The target is Ric, a di-iron protein from Erysipelotrichaceae associated with the repair of iron-sulfur clusters.

Target sequence: MTIKEYIQEHQERLDLYTKAIVKAHGQHHPEVYEVRELYKEIEMRSLHDQDVQQALTKLKTVTSDFAVPSDVCQTFLQTYEMLGELAEIAASERQSAC

The starting design is an 82-residue helical minibinder: SADEVQAIMGMWDSLVAFLREQAKKYKGSKAVKKGKKMMDSAYFDFLEKLAEIDVDLDHDKIKQLKKEAKAAKKELLKIFGQ

The two are predicted to dock like this:
């Protein structure tokens, strides 16, 4: 599975979920604003066959390697799980492209 | 406020957890199938509405979202005879 295929399959949920966690958790977890922006950048770049590795590196940093805070909802957890899966797919693509 | 929205999302988490436990007990039942379909639709509808709300200004809309979460709870419990 490619990054583009993963995004095409999960785009509706990722777009909605990253919006939702900003609304619900942005005050206590302001890093989610950047998470939302980085996801939208990755979404756009992937759908236009552009490189996403720099944005994914920033995403890993901002989320502290997709660490889920203890004071958040299941939607937050599922969002970081999907983004973590996306980052793992990207790592596999780099290895295979060699 | 963002705190009110977080509380409403916690109500939805409780409903998802309830449905998950019912799915373990009654795997393959019509009630589980009906509950999953209702919850998938209702939760996405909630998130779509939330995406358009100003959490600091739209107090009446947030109150309506809470009312809708309570209604979803009632419907889900009714599907399982509770």

The site is mostly helical. On the target, Leu16, Tyr17, Ala20 and Ala24 offer nonpolar surface, bordered by Glu12, Lys19, Lys23 and His28, while Cys73, Gln74 and Thr75 form a neighbouring patch. The binder meets them with its first two helices and a loop.

All structures and binding effects here come from prediction, not from laboratory measurement. Each round mutates the reference, meaning the best design so far. From here on, residues belong to the binder unless assigned to the target.

In round 1, grafting Ala2 to Ser, Val16 to Phe, Val32 to Leu and Val55 to Pro onto the starting design greatly improves its predicted grip. Ala2 only grazed the target, whereas Ser2 hydrogen-bonds to the backbone of target Lys23. Pro55 rests against that lysine as valine did, and positions 16 and 32 make no lasting contact. The new bond is a plausible cause, though it is not isolated. All four mutations enter the reference.

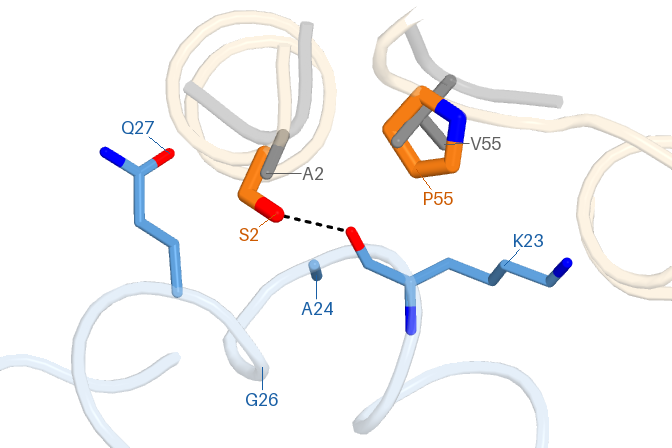
Ala2 to Ser and Val55 to Pro near target Lys23, Ala24, Gly26 and Gln27, with old side chains gray, new ones orange and target residues blue. These views use one predicted model apiece and draw its polar contacts as dashes; the discussion ignores those that don't recur across predictions.

In round 2, Asp3 to Glu with Ile53 to Phe is predicted to weaken binding sharply. Asp3 hydrogen-bonded to target His28, and the loop backbone at Ile53 to target Lys23. The variant cannot be placed reliably, so contacts offer no explanation, and the reference stays.

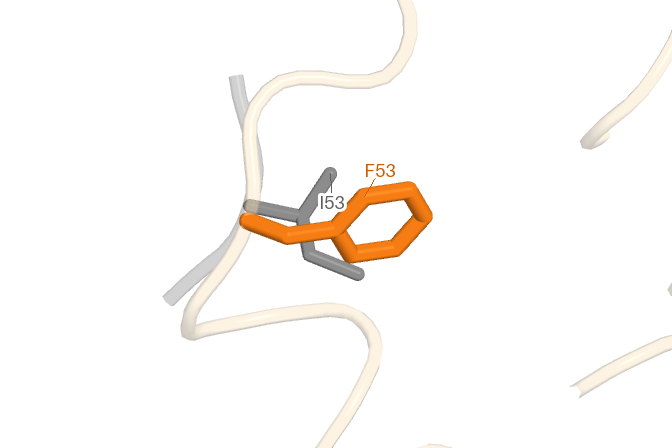
Ile53 to Phe, with no target residue near enough to draw.

Round 3 tries Val5 to Ile and Leu50 to Ala, and predicted affinity is essentially unaltered. Ile5 covers target Lys23 and Ala24 just as valine did. Ala50 gives up most of leucine's packing against target Ala20 and Lys23, but gains elsewhere, including a salt bridge from Glu52 to target Lys19, may compensate. Neither mutation is kept.

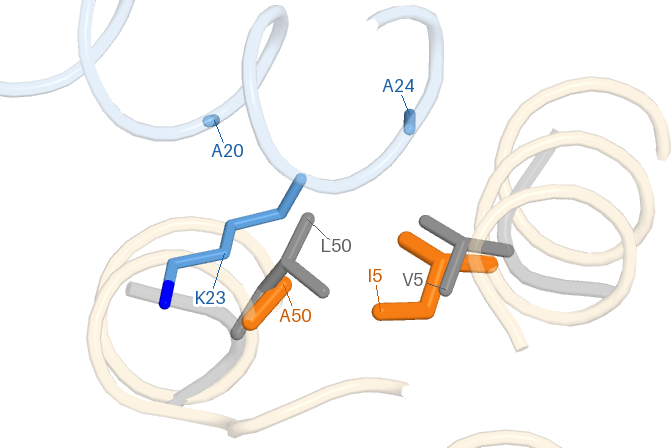
Val5 to Ile and Leu50 to Ala beside target Ala20, Lys23 and Ala24.

Round 4's variant, Phe44 to Tyr with Glu48 to Ser, is modelled as neither a better nor a worse binder than the reference. Tyr44 retains the ring's packing and adds a hydrogen bond to target Glu12. Ser48 removes a negative charge near that glutamate but nearly lets go of target Leu16. Gain and loss may cancel, and the reference stands.

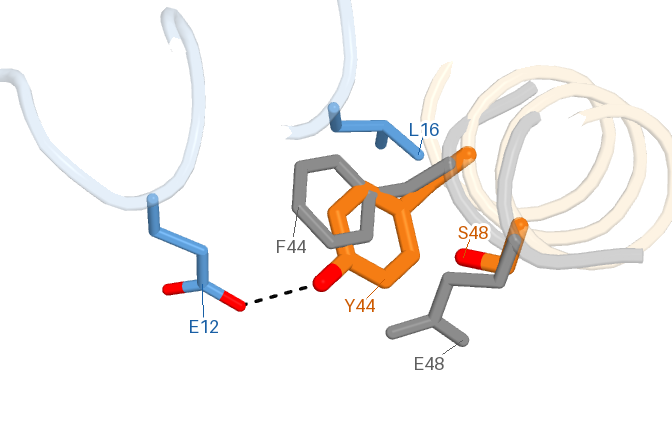
Phe44 to Tyr and Glu48 to Ser beside target Glu12 and Leu16.

In round 5, calculations indicate that Gln6 to Ala with Ala69 to Val favors complex formation. Gln6 reached target His25 and the backbone of target Asp71; Ala6 instead sits against target Ala24. A small side chain may let the first helix settle more snugly, although Val69, out of contact in the third helix, could also contribute. Both are carried forward.

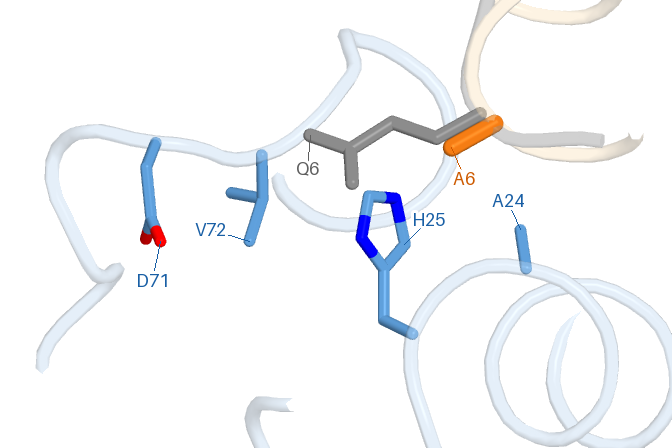
Gln6 to Ala among target Ala24, His25, Asp71 and Val72.

For round 6, with Leu50 to Gln, Ala51 to Glu, Glu52 to Arg and Ile53 to Val, the model expects binding to fall steeply. Backbone hydrogen bonds to target Lys23 survive, and Glu51 meets target Lys19, but the packing of Leu50 disappears. Polar glutamine may be a poor partner for target Ala20. The set is dropped.

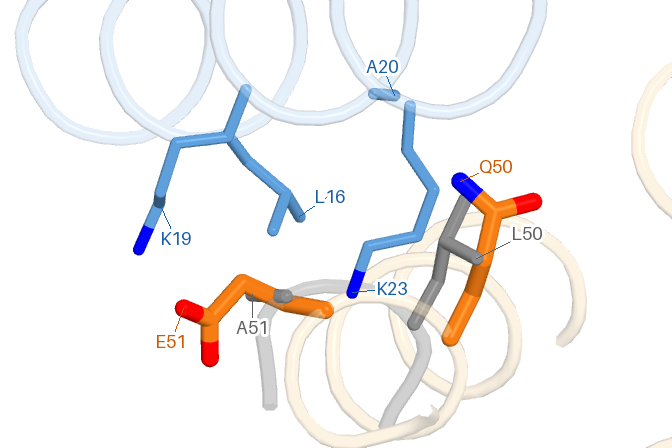
Leu50 to Gln and Ala51 to Glu facing target Leu16, Lys19, Ala20 and Lys23.

In round 7, putting Tyr43 to Thr and Leu50 to Tyr into the reference greatly loosens its predicted grip. The short Thr43 loses the hydrogen bond to target Thr75 and most contact with target Tyr17. Bulky Tyr50 trades target Ala20 for Ala24, which Val5 and Ala6 no longer touch, suggesting crowding. Neither is retained.

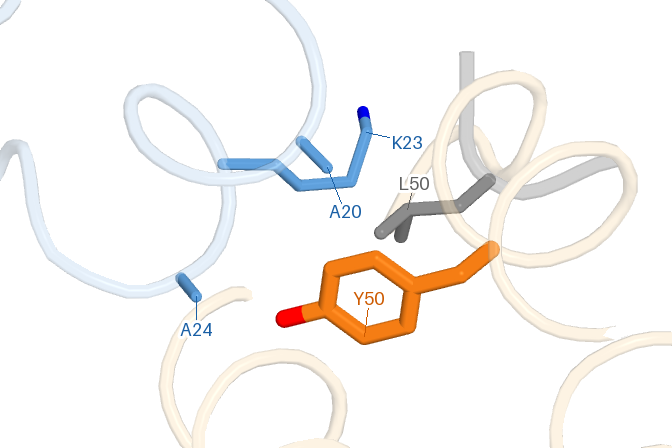
Leu50 to Tyr beside target Ala20, Lys23 and Ala24.

In round 8, Glu48 to Lys with Leu50 to Gln is predicted to weaken binding severely. Lys48 turns a repulsion with target Glu12 into a salt bridge, but Gln50 leaves the surface, the binder shifts, and Asp3 and Val5 lose their contacts. One attractive charge pair apparently cannot repay those losses, and the reference holds.

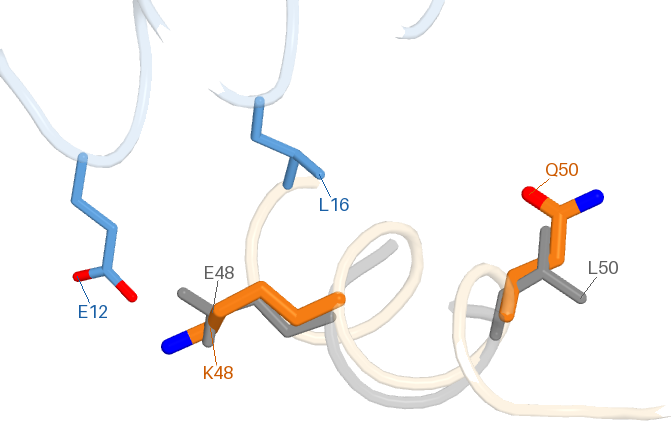
Glu48 to Lys and Leu50 to Gln with target Glu12 and Leu16, the old binder overlaid on the new pose.

Round 9 combines Ser2 to Ala, Val5 to Thr, Asp13 to Asn and Leu50 to Phe, and predicted affinity is badly compromised. Ser2 and Asp13 bonded to the target backbone, while Val5 and Leu50 leaned on target Lys23. No dependable arrangement emerges to show which change matters, and all are discarded.

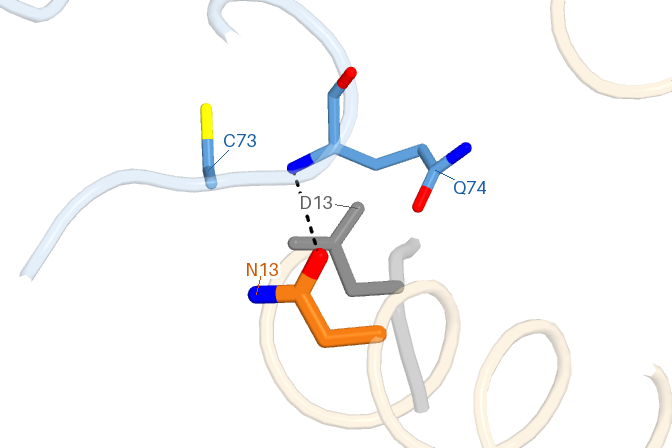
Asp13 to Asn near target Cys73 and Gln74.

Round 10's variant, Met9 to Gln with Glu52 to Leu, looks in prediction like a much worse binder. Met9 spanned target Cys73 and Thr75, whereas Gln9 keeps only the cysteine. Since Glu52 hardly met the target, losing methionine's flexible, nonpolar chain is the likelier cause. The reference is unchanged.

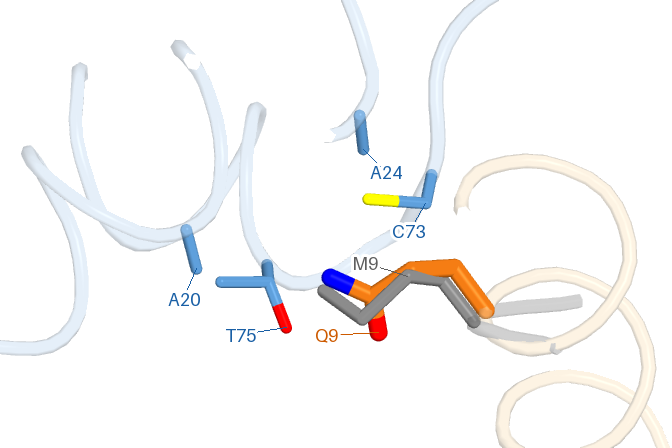
Met9 to Gln among target Ala20, Ala24, Cys73 and Thr75.

In round 11, calculations indicate that Asp3 to Glu with Phe44 to Asp strongly disfavors the complex. Glu3 still bonds to target His28. Asp44 forms a salt bridge with target Arg13 but abandons target Leu16, and it may add unwelcome charge near target Glu12. Glu3 also featured in round 2, so either mutation could be responsible. Both are dropped.

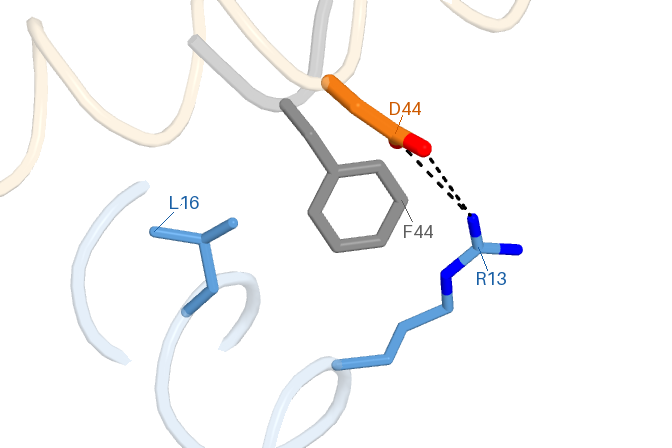
Phe44 to Asp beside target Arg13 and Leu16.

For round 12, with Ser2 to Tyr, Glu48 to Val, Ala51 to Trp and Ile53 to Asp, binding is expected to fall a long way. Ser2, Ala51 and Ile53 made hydrogen bonds around target Lys23 and Ala24, where large rings may not fit. Without a trustworthy pose this remains a guess, and nothing is kept.

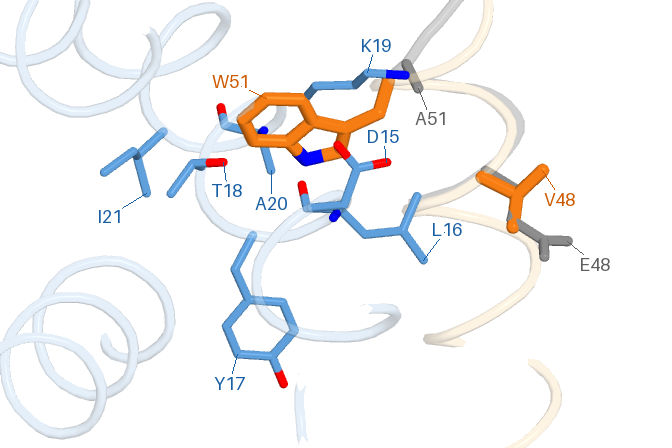
Ala51 to Trp and Glu48 to Val, overlaid on the earlier pose, near target Leu16, Lys19 and Ala20.

In round 13, introducing Asp3 to Leu, Glu48 to Leu, Leu50 to Phe and Ala51 to Val loosens the predicted grip. Phe50 and Val51 add packing around target Ala20, but the binder moves, Leu3 cannot hydrogen-bond to target His28, and Val5 and Ala6 leave target Ala24. The second helix seems to gain at the expense of the first. The reference remains.

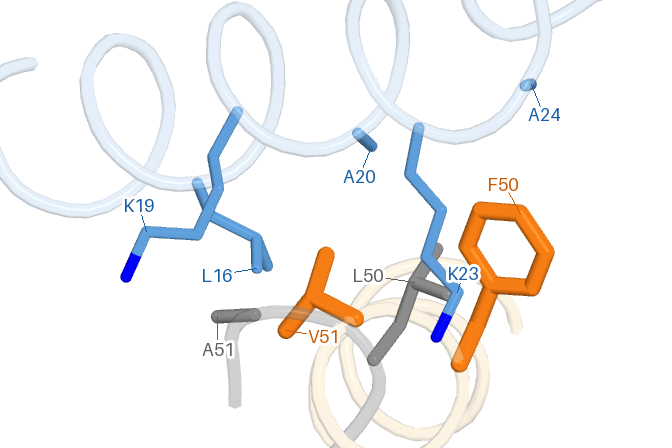
Leu50 to Phe and Ala51 to Val against target Leu16, Lys19, Ala20, Lys23 and Ala24.

In round 14, Asp13 to Asn with Glu48 to Leu is predicted to weaken binding greatly. Leu48 preserves the contact with target Leu16, while Asn13 loses the hydrogen bond to the backbone of target Gln74. This hints that a carboxylate is the better acceptor there, despite the similar shape. Neither is adopted.

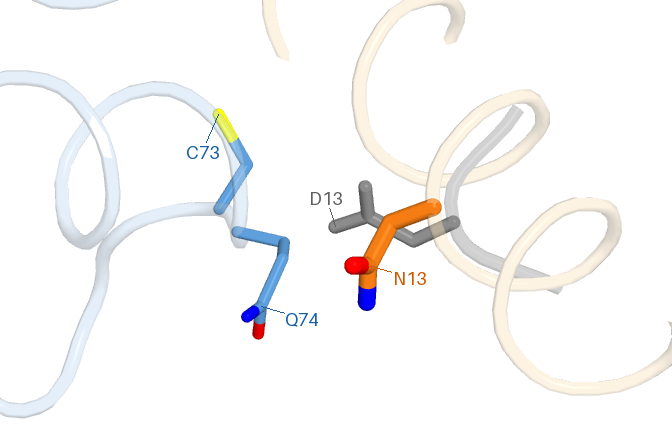
Asp13 to Asn beside target Cys73 and Gln74.

Round 15 brings Ser2 to Leu, Ala6 to Gly, Leu50 to Arg and Asp54 to Asn, and computed affinity suffers heavily. The variant finds no convincing placement and is set aside. On chemistry alone, Leu2 lacks serine's hydroxyl, Gly6 lacks the methyl that met target Ala24, and Arg50 brings charge to a nonpolar contact.

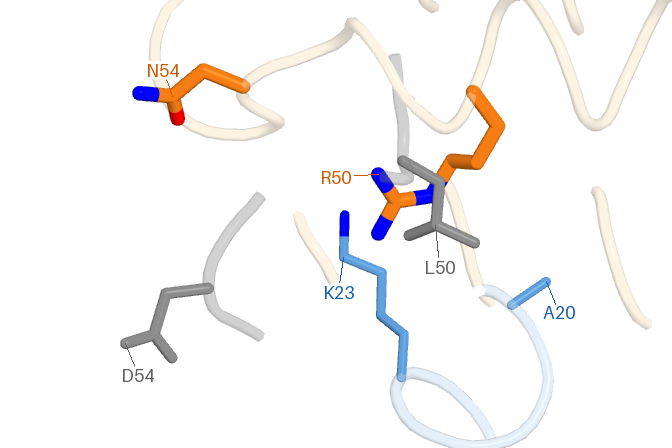
Leu50 to Arg and Asp54 to Asn near target Ala20 and Lys23.

Round 16's variant, Arg20 to Asp with Phe44 to Gln, is modelled as a better binder than the reference. Phe44 lay against target Arg13 and Leu16; Gln44 instead hydrogen-bonds to target Glu12. A neutral donor may suit this charged edge, though Tyr44 bonded there without a net gain. Position 20 has no stable contact before or after, but could act indirectly. Both mutations join the reference.

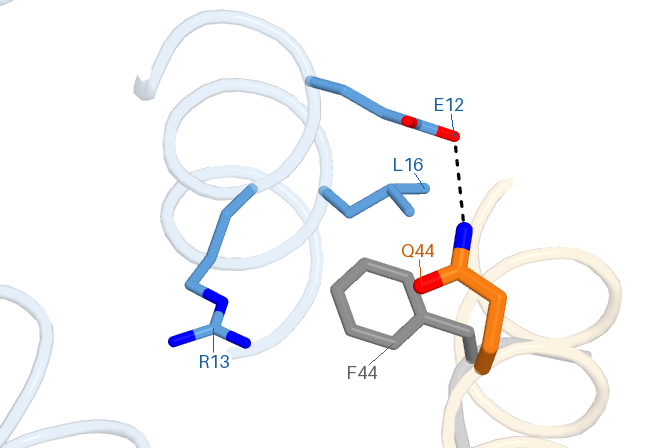
Phe44 to Gln beside target Glu12, Arg13 and Leu16.

In round 17, calculations indicate that Tyr43 to Val with Glu48 to Arg strongly disfavors association. Valine cannot reproduce tyrosine's hydrogen bond to target Thr75, while arginine might in principle attract target Glu12. The pose is too uncertain to check either idea, and the reference stays.

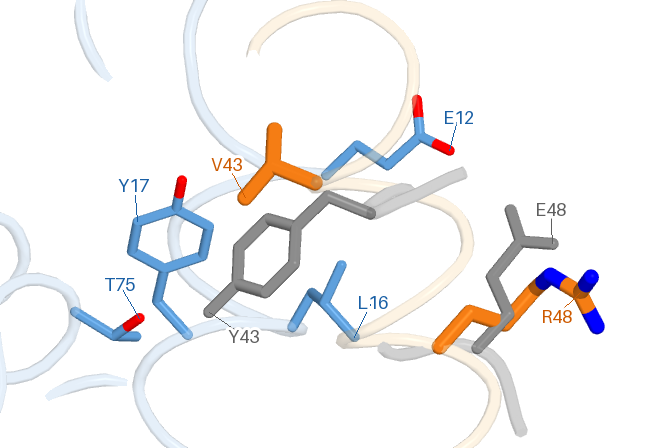
Glu48 to Arg and Tyr43 to Val with target Glu12, Leu16, Tyr17 and Thr75.

For round 18, with Ala6 to Leu and Met9 to Glu, the model expects binding to drop sharply. Leu6 only skims the target, and although Glu9 hydrogen-bonds to target Thr75, Ser2 loses its bonds to the target backbone. Added bulk and a partly buried charge may unseat the first helix. Neither is kept.

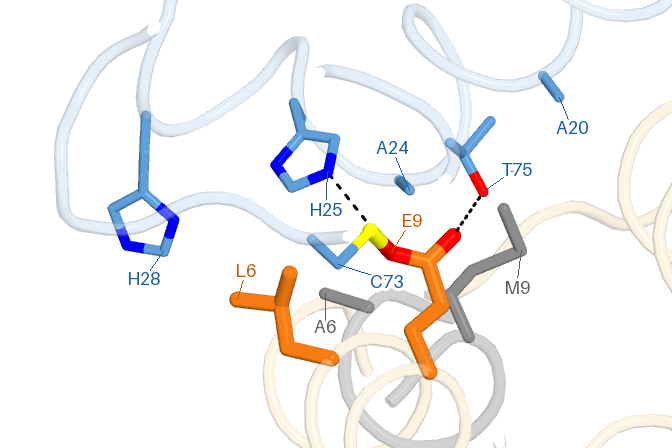
Met9 to Glu and Ala6 to Leu among target Ala24, His25, His28, Cys73 and Thr75.

The best design overall carries the mutations of rounds 1, 5 and 16. Its interface is confidently modelled, and it is predicted to bind far better than the start.

Final sequence: SSDEVAAIMGMWDSLFAFLDEQAKKYKGSKALKKGKKMMDSAYQDFLEKLAEIDPDLDHDKIKQLKKEVKAAKKELLKIFGQ

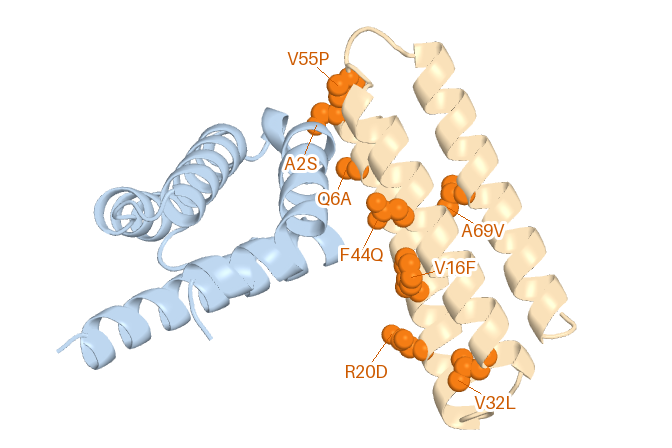
The final complex, with the target pale blue, the binder pale orange and side chains that differ from the start as orange spheres.

On the first helix, the predictions favor a close fit around target Lys23 and Ala24: a small hydrogen-bonding residue at 2, a branched nonpolar one at 5 and alanine at 6. They also favor Asp3 for target His28, Met9 across target Cys73 and Thr75, and Asp13 for the backbone of target Gln74.

On the second helix, they favor Tyr43 reaching target Thr75, an uncharged residue such as glutamine at 44, and an aliphatic side chain at 50, with the nearby backbone bonding to target Lys23. Leu47 covers target Leu16 and Tyr17 but is never varied.

They argue against bulk at 2 and 6, polar residues at 9, short side chains at 43, and polar or aromatic ones at 50. Since mutations always come in groups, these preferences are inferences. Above all, the predictions favor keeping both helices seated over adding a salt bridge or extra packing that disturbs either one.